The target is a carboxymuconolactone decarboxylase-like domain-containing protein from leotiomyceta.

Here is its sequence: MAQQPSDQVLLGAQMRREFMGKSYHLNCKRMSWLIIPQKDDIFSNTSREYIVEVCFSSYARPGLKFRDRSLMNIAILTALNRGPELRIHITAALHNGLTEEEICEACRHTMVYCGVPAGRDALLIASDVVSSVDNQRKA

And here is the starting minibinder: MEEAILAAMQGDIDALKPHKDRLDFVPDTVDNIVIDKHGLDPDNGDEDKLITDIQREVLKRVAQ

Computed backbone of the complex, before any changes:
């Protein structure tokens, strides 16, 4: 089914803002810009287009709340050993209402199928993210 | 492209003409401008809607 690309791009941008919140943009300047391509070439633009138009527009689907999507994202990114993306999505999890205690338990639980080193790395990333978010909220 | 979007927001829509083939790039650039430089808060529902409206208007004008 054909849709206007601008409709899906607008929906994706809106969902990214709502799912990630203001903290995403503050972290993007210092940490996550290393992950999101800043070059203006076909390779970088392909990733940027897909992420906004396709990936984030998927968050508009019913059936899972943002907090539940964040929990699932933490588990997937831990299993894939995607530390930079995990940092972004733990930040989003706090924005979407997961507590420090819930995030800690989620990281711990990944050890059941991912093993201690993966879960330990996730716990270390979560500790850094919680500290960073607390400092930004004071500012 | 950032300069072109800023000019269009101030009424100079012709500044967007060189960027028509990069329409998918506009939402990231608008987000960076309005959140980081102009202080709009995406956690505020009215301001988040305003950001979307700005993006929609810029994309509309680029496509024309």
């Amino acid at each position: 089914m054909a849709q206007q690309p601008s409709d899906q791009v607008l929906l994706g941008a809106q969902m990214r803002r709502e799912f990630m919140g203001k903290s995403y943009h503050l972290n993007c300047k210092r940490m996550s810009w290393l992950i999101i391509p800043q070059k203006d070439d076909i390779f970088s633009n392909t990733s940027r287009e897909y992420i906004v138009e396709v990936c984030f527009s998927s968050y508009a689907r019913p059936g899972l709340k943002f907090r539940d999507r964040s929990l699932m994202n933490i588990a997937i990114l831990t299993a894939l050993n995607r530390g930079p993306e995990l940092r972004i999505h733990i930040t989003a999890a706090l924005h979407n209402g997961l507590t420090e205690e819930e995030i800690c338990e989620a990281c711990r639980h990944t050890m059941v199928y991912c093993g201690v080193p993966a879960g330990r790395d996730a716990l270390l990333i979560a500790s850094d993210v919680v500290s960073s978010v607390d400092n930004q909220r004071k500012a | 492209m950032e300069e072109a979007i800023l000019a269009a927001m101030q009424g100079d829509i012709d500044a967007l003409k060189p960027h028509k083939d990069r329409l998918d790039f506009v939402p990231d650039t608008v987000d960076n401008i309005v959140i980081d430089k102009h202080g709009l808060d995406p956690d505020n529902g009215d301001e988040d809607k305003l950001i979307t409206d700005i993006q929609r208007e810029v994309l509309k004008r680029v496509a024309q």

Nobody has measured binding here, so every structure and outcome we discuss is a computed prediction.

We begin with F25E, in the binder's second helix. Taken alone, this variant is predicted to bind less tightly than the starting design. A large aromatic side chain gives way to a charged one, which may remove a useful hydrophobic surface. But neither sequence settles reliably on the target, so we have no contacts to check that against. The start remains our working design.

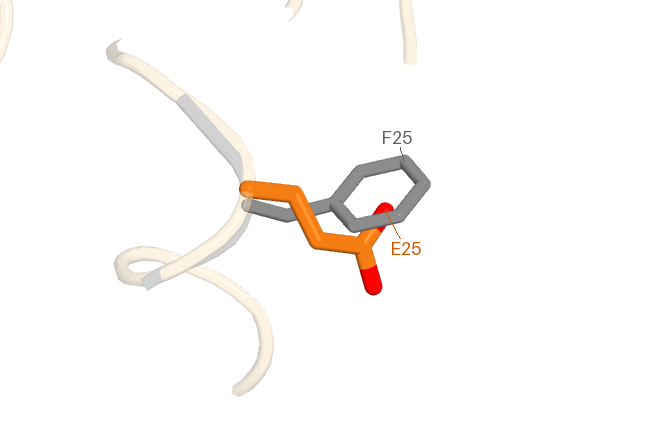
F25E, with the old binder laid onto the new pose, the old side chain gray and the new one orange; target residues, blue in these close-ups, are too distant to appear here. Only one of the repeated predictions is pictured each time, with dashes for its possible hydrogen bonds; the text goes by what most predictions agree on, which may be fewer bonds.

Round two is D31G, farther along that helix, and in the prediction it performs worse than the working design. The placement is uncertain before and after. Glycine both removes a carboxylate and tends to loosen a helix, and either could be the cost. We keep the aspartate.

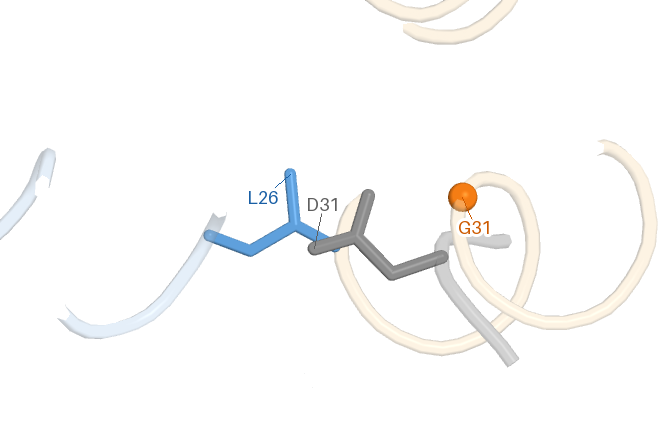
D31G near target L26, with the old binder laid onto the new pose.

Next comes D43I, in a binder loop. The sequence containing it is expected to bind more loosely. Aspartate often suits an exposed turn better than a branched hydrocarbon does, but without a dependable complex that is only a guess. The substitution is dropped.

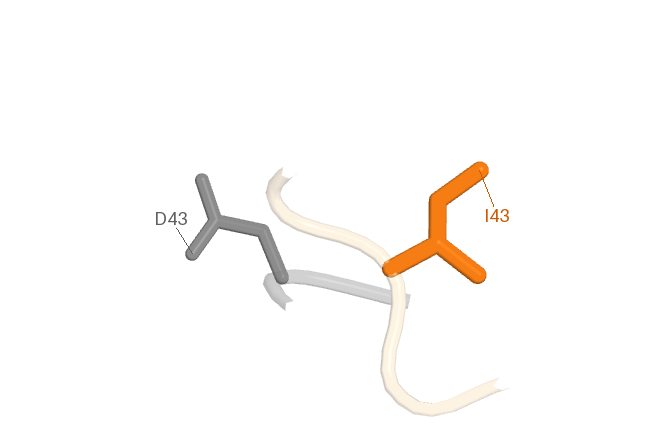
D43I, with the old binder overlaid on the new pose and no target residue near enough to draw.

Round four brings D24Y+D48S, in the binder's second and third helices respectively. Taken together, they appear neutral for predicted binding. Both acids become uncharged, hydroxyl-bearing side chains, yet the binder still finds no definite seat. We cannot tell whether each is harmless or their effects cancel, and neither is carried forward.

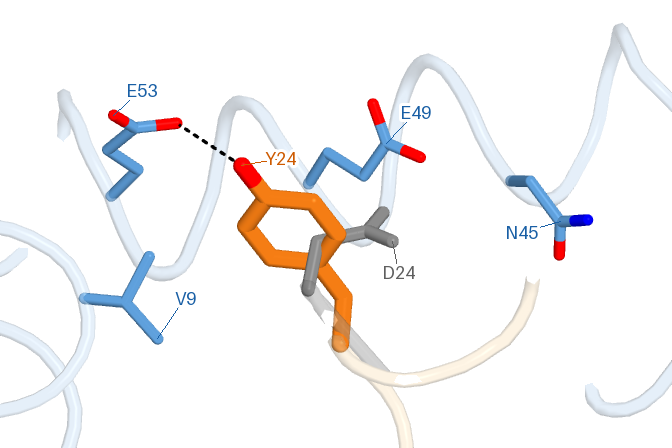
D24Y among target V9, N45, E49 and E53.

Now take I51M, in the third helix. By prediction, this variant may well bind less tightly than the working design. Methionine is still hydrophobic, but it is unbranched and more flexible than isoleucine. With no trustworthy contacts for either, the loss goes unexplained, and isoleucine stays.

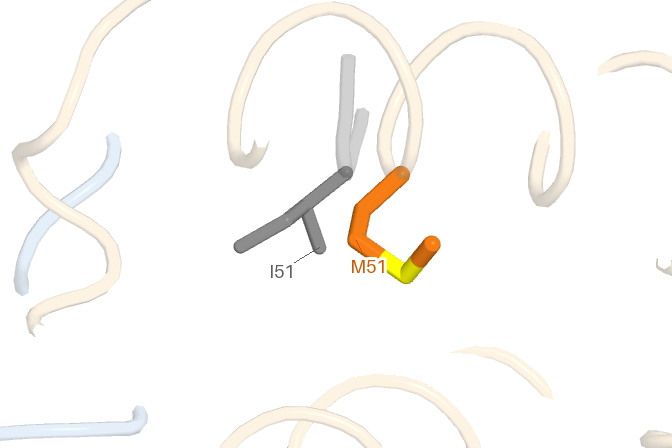
I51M, with the old binder laid onto the new pose and no target residue within drawing range.

Round six, L59V, lies later in the same helix, and the modelled variant performs on par with the working design. The side chain gets shorter while staying nonpolar. The binder's position remains unresolved, so we learn little about what this residue needs, and we keep leucine.

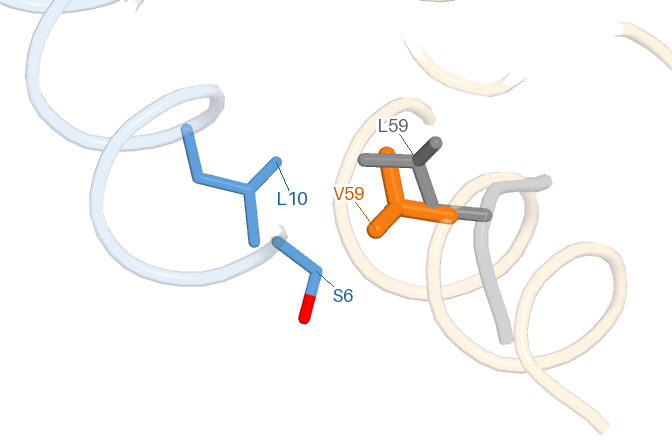
L59V beside target S6 and L10.

Back in the second helix, we have P27E. This sequence is computed to bind more loosely. A compact, nonpolar ring becomes a long, acidic side chain, so perhaps charge is unwelcome here, though neither version docks clearly enough to show why. The working design is unchanged.

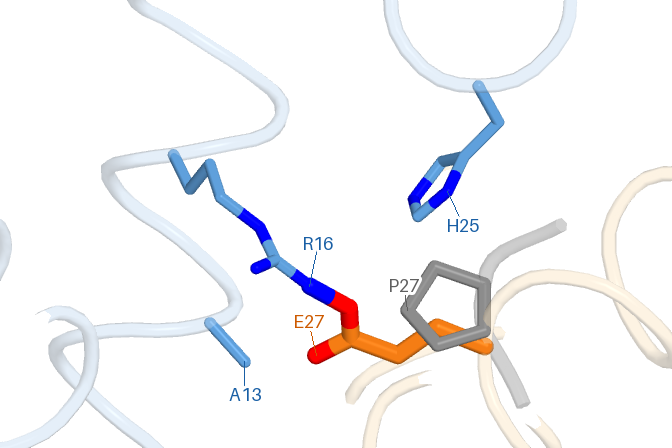
P27E with target A13, R16 and H25, the old binder overlaid on the new pose.

Round eight pairs D36N+T52I, and together they appear to disfavor binding in the prediction. The first removes a charge from the binder's second helix, and the other removes a hydroxyl from its third. There is no reliable interface to inspect and no way to divide the blame. Both are left behind.

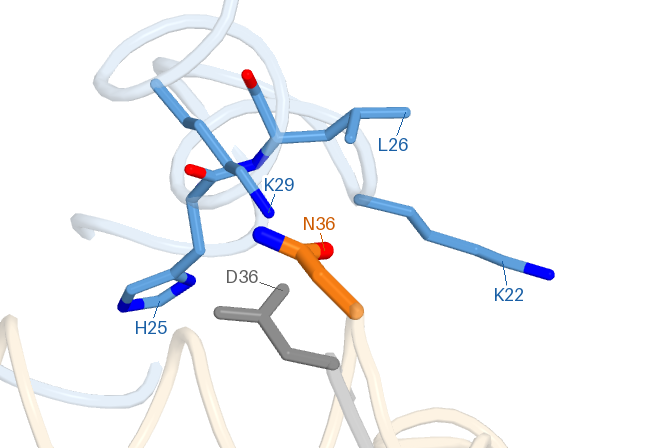
D36N near target K22, H25, L26 and K29.

Round nine is D31E. Taken alone, this variant is predicted to bind more tightly than the working design, and now we have a complex we can interpret. From the second helix, binder E31 forms salt bridges with target R16 and R17, rests against R17 and H25, and hydrogen bonds to H25.

Notice that the charge has not changed. Glutamate is simply a methylene longer than aspartate, so the likely explanation is reach: the carboxylate can now get to this basic patch. That also fits the loss with glycine, which has nothing to reach with. D31E enters the working design.

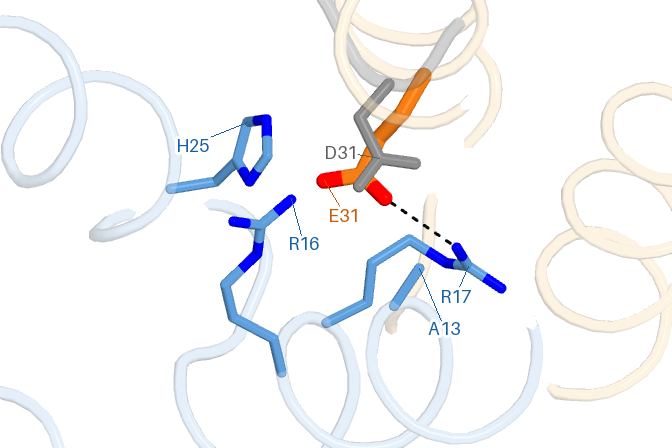
D31E with target A13, R16, R17 and H25.

On that background comes D24T+A63I, which performs better against the target in the prediction. Binder D24 sits close to target E49, acid beside acid. Threonine removes that pairing and lies against target D40. Near the end of the third helix, binder A63 has no consistent partner, and isoleucine only grazes target Q4.

Elsewhere, binder F25 picks up packing against target V9, E49 and V52, while binder E31 lets go of target H25. Relief of charge repulsion is a plausible contributor, but the substitutions arrive together, and removing this same acid in round four, in a different background and pairing, brings no net gain. We carry both forward without crediting either alone.

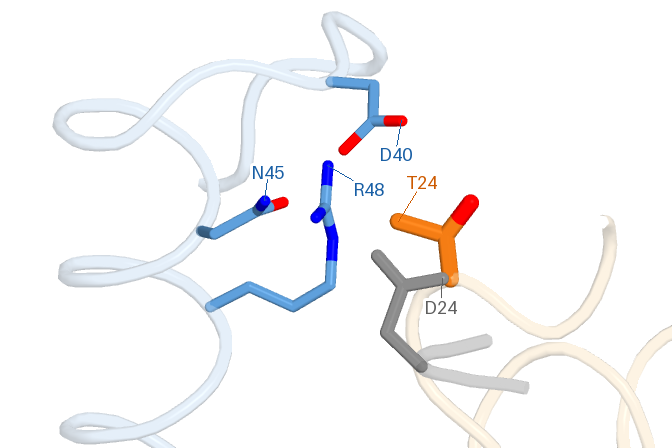
D24T with target D40, N45 and R48, the old binder laid onto the new pose.

Round eleven is Q55D, in the third helix. The sequence containing it is expected to bind far more loosely. Binder Q55 hydrogen bonds to target R17, and with aspartate the whole binder loses its defined placement. You might expect an acid to suit an arginine. But aspartate is shorter, less comfortable in a helix, and adds charge near an arginine that binder E31 already engages. Any of these could matter, and we retain glutamine.

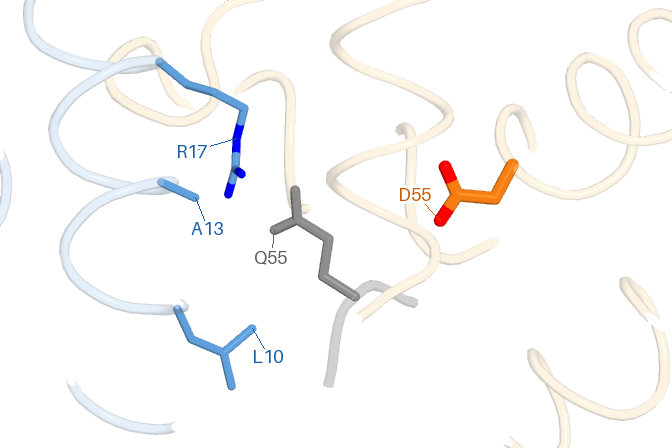
Q55D with target L10, A13 and R17, the variant laid onto the earlier design's pose.

Next is D28L, in the second helix. On its own, it appears to strongly disfavor predicted binding. Binder D28 makes a salt bridge with target R16. Leucine instead leans on target R16, R48 and V52, and the binder shifts, bringing its N32 into packing and hydrogen bonding with target H25. So there are new contacts, but they apparently cannot replace a charge partner for the arginine. Aspartate stays.

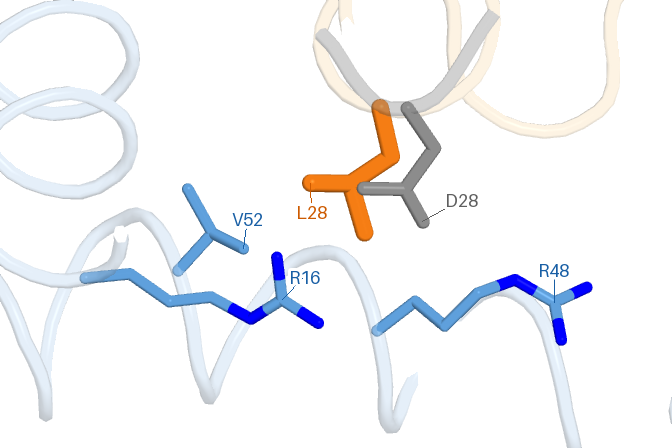
D28L among target R16, R48 and V52.

Round thirteen returns to D48S, this time by itself. The variant is predicted to bind less tightly than the working design. Binder D48 holds target R17 through a salt bridge and a backbone hydrogen bond, although it also lies near the negative charge of target E18. Serine keeps the backbone bond, hydrogen bonds to R17 and escapes the repulsion, but gives up the salt bridge. The attraction seems to be worth more than the repulsion costs, so we keep D48.

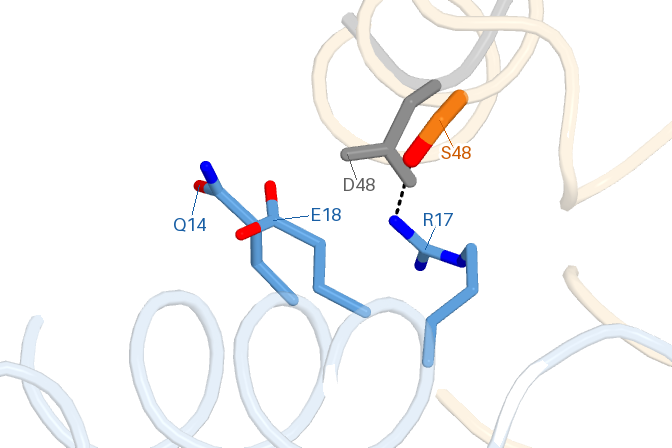
D48S beside target Q14, R17 and E18.

Now consider P27V. The modelled variant performs far better than the working design. Binder P27 sits against target V9 and A13, while valine touches only V9, so the local contacts hardly explain the gain. The wider interface rearranges: binder R22 gains a salt bridge to target D40, binder L23 settles onto target P5 and S6, and binder F25 leaves target V9, E49 and V52.

Proline lacks the backbone amide hydrogen a helix uses, so replacing it may let this stretch seat itself better. Glutamate also removes the proline, yet fares worse in round seven. Although that is an earlier background, it suggests that staying small and nonpolar matters too. P27V joins the working design.

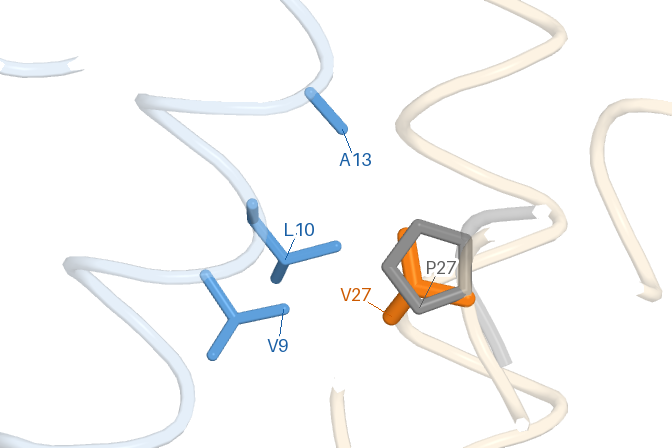
P27V with target V9, L10 and A13.

Round fifteen is E31L, and this sequence is computed to bind far more loosely. In the working design, binder E31 bridges to target R16 and R17 and is again packing and hydrogen bonding with target H25. Leucine offers similar bulk, but its side chain can make neither salt bridges nor hydrogen bonds, and the complex becomes uncertain. Set beside glycine and aspartate, it suggests that this position needs length and negative charge together. We keep glutamate.

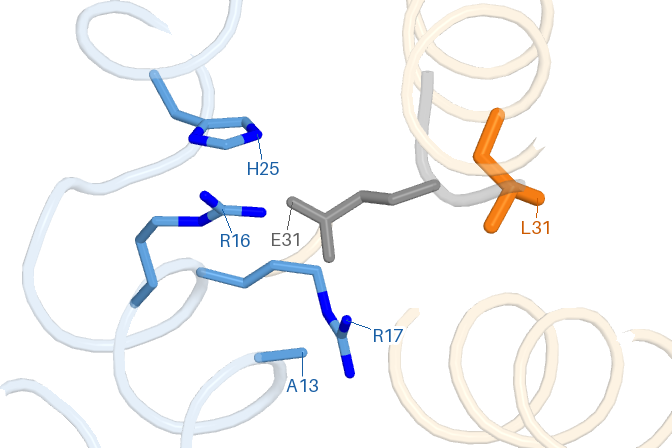
E31L with target A13, R16, R17 and H25.

Then comes R22N+L23K, where a binder loop enters the second helix. As a pair, they appear neutral for predicted binding. At binder position 22, the salt bridge to target D40 becomes hydrogen bonding to D40 and N45. At position 23, leucine's packing on target P5 and S6 becomes a glancing touch of lysine on S6 and V9.

Meanwhile, binder H19 meets target D40, binder T24 hydrogen bonds to target E53, and binder F25 meets target K39, while binder E31 loses target H25. The gains and losses may roughly balance, which hints that this edge can be arranged in more than one way. The pair is not adopted.

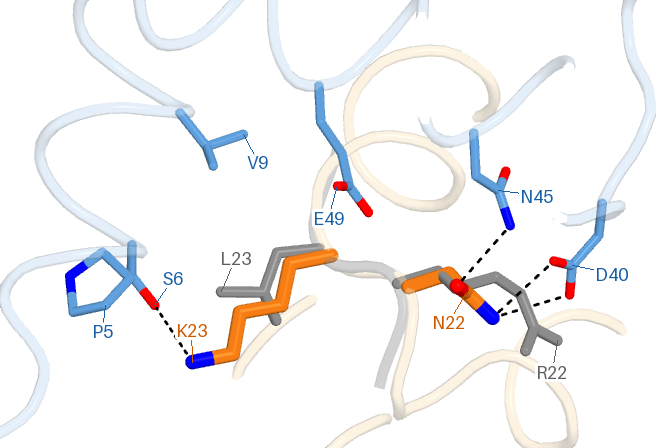
R22N+L23K with target P5, S6, V9, D40, N45 and E49.

Round seventeen is T24E. Taken alone, this variant is predicted to bind far less tightly than the working design. By now, binder T24 nestles against target R48, E49 and V52, and with glutamate there is no convincing docked arrangement. Despite the nearby arginine, the likeliest reading is repulsion from target E49, the same neighbor the original aspartate faces. Threonine stays.

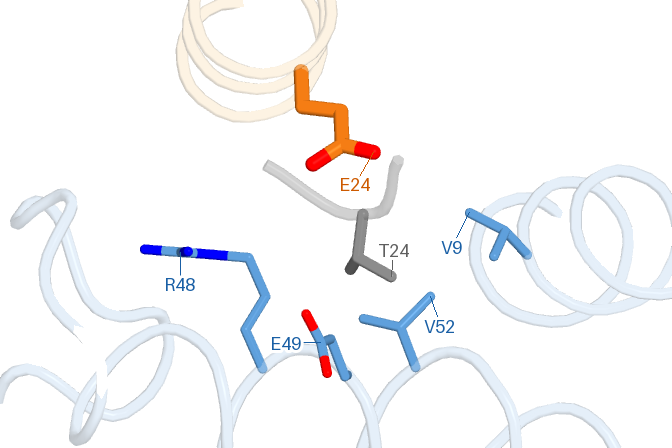
T24E with target V9, R48, E49 and V52, the variant laid onto the earlier design's pose.

At the same position we try T24Y, which in the prediction performs on par with the working design. Tyrosine lies against target R48, E49 and V52, just as threonine does. Farther along, target K29 gains salt bridges from binder D28 and E31 and a hydrogen bond from binder N32, without any clear benefit. Position 24 seems to tolerate bulk much more readily than negative charge. The working design keeps threonine.

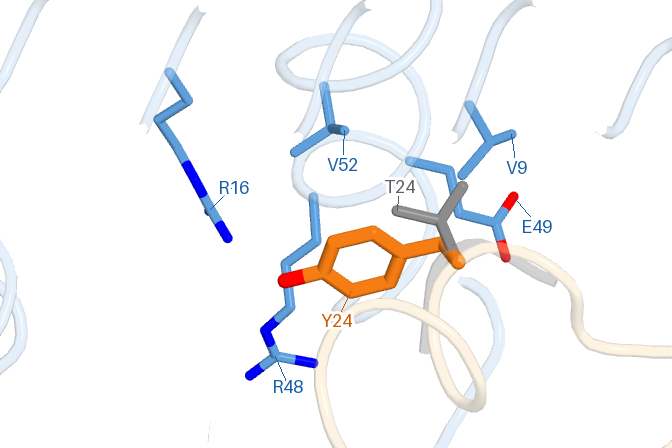
T24Y among target V9, R16, R48, E49 and V52.

The best design overall therefore carries D24T+P27V+D31E+A63I. It is predicted to do far better than the start, with a confidently modelled interface.

Here is its sequence: MEEAILAAMQGDIDALKPHKDRLTFVVDTVENIVIDKHGLDPDNGDEDKLITDIQREVLKRVIQ

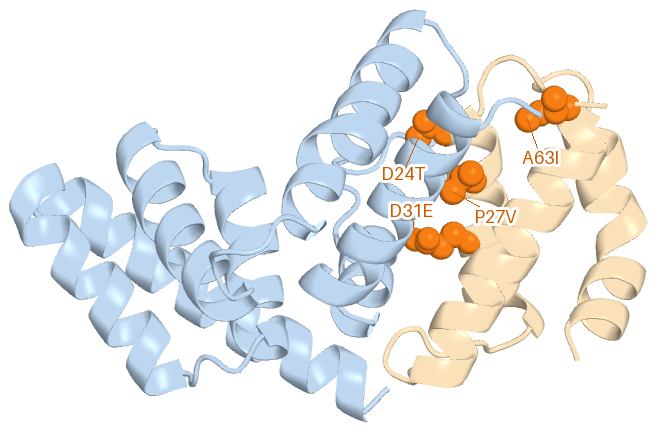
The whole final complex, with the target pale blue, the binder pale orange and the side chains that differ from the start as orange spheres.

So what does this target want from a binder? Above all, the predictions favor well-placed partners for its basic residues. That means a glutamate at binder position 31, long enough to reach target R16, R17 and H25, an aspartate at 28 for target R16 and R48, and an aspartate at 48 for target R17. Around that same R17, they favor a neutral glutamine at binder position 55, with binder I51 and T52 supplying further packing and hydrogen bonding.

Toward the target's N-terminus, the preference turns nonpolar. Valine is favored at binder position 27, against target V9, and nearby binder L23 covers target P5 and S6 while binder L59 meets target L10. Binder position 24, beside target E49, does best uncharged, with threonine and tyrosine about equal.

The predictions argue against an acid at binder position 24, glutamate or proline at 27, and aspartate at 55. They also argue against giving up the salt bridges at 28, 31 or 48 for hydrophobic bulk or a neutral hydrogen bond. Negative charge appears to help where its length and position match a basic partner on the target.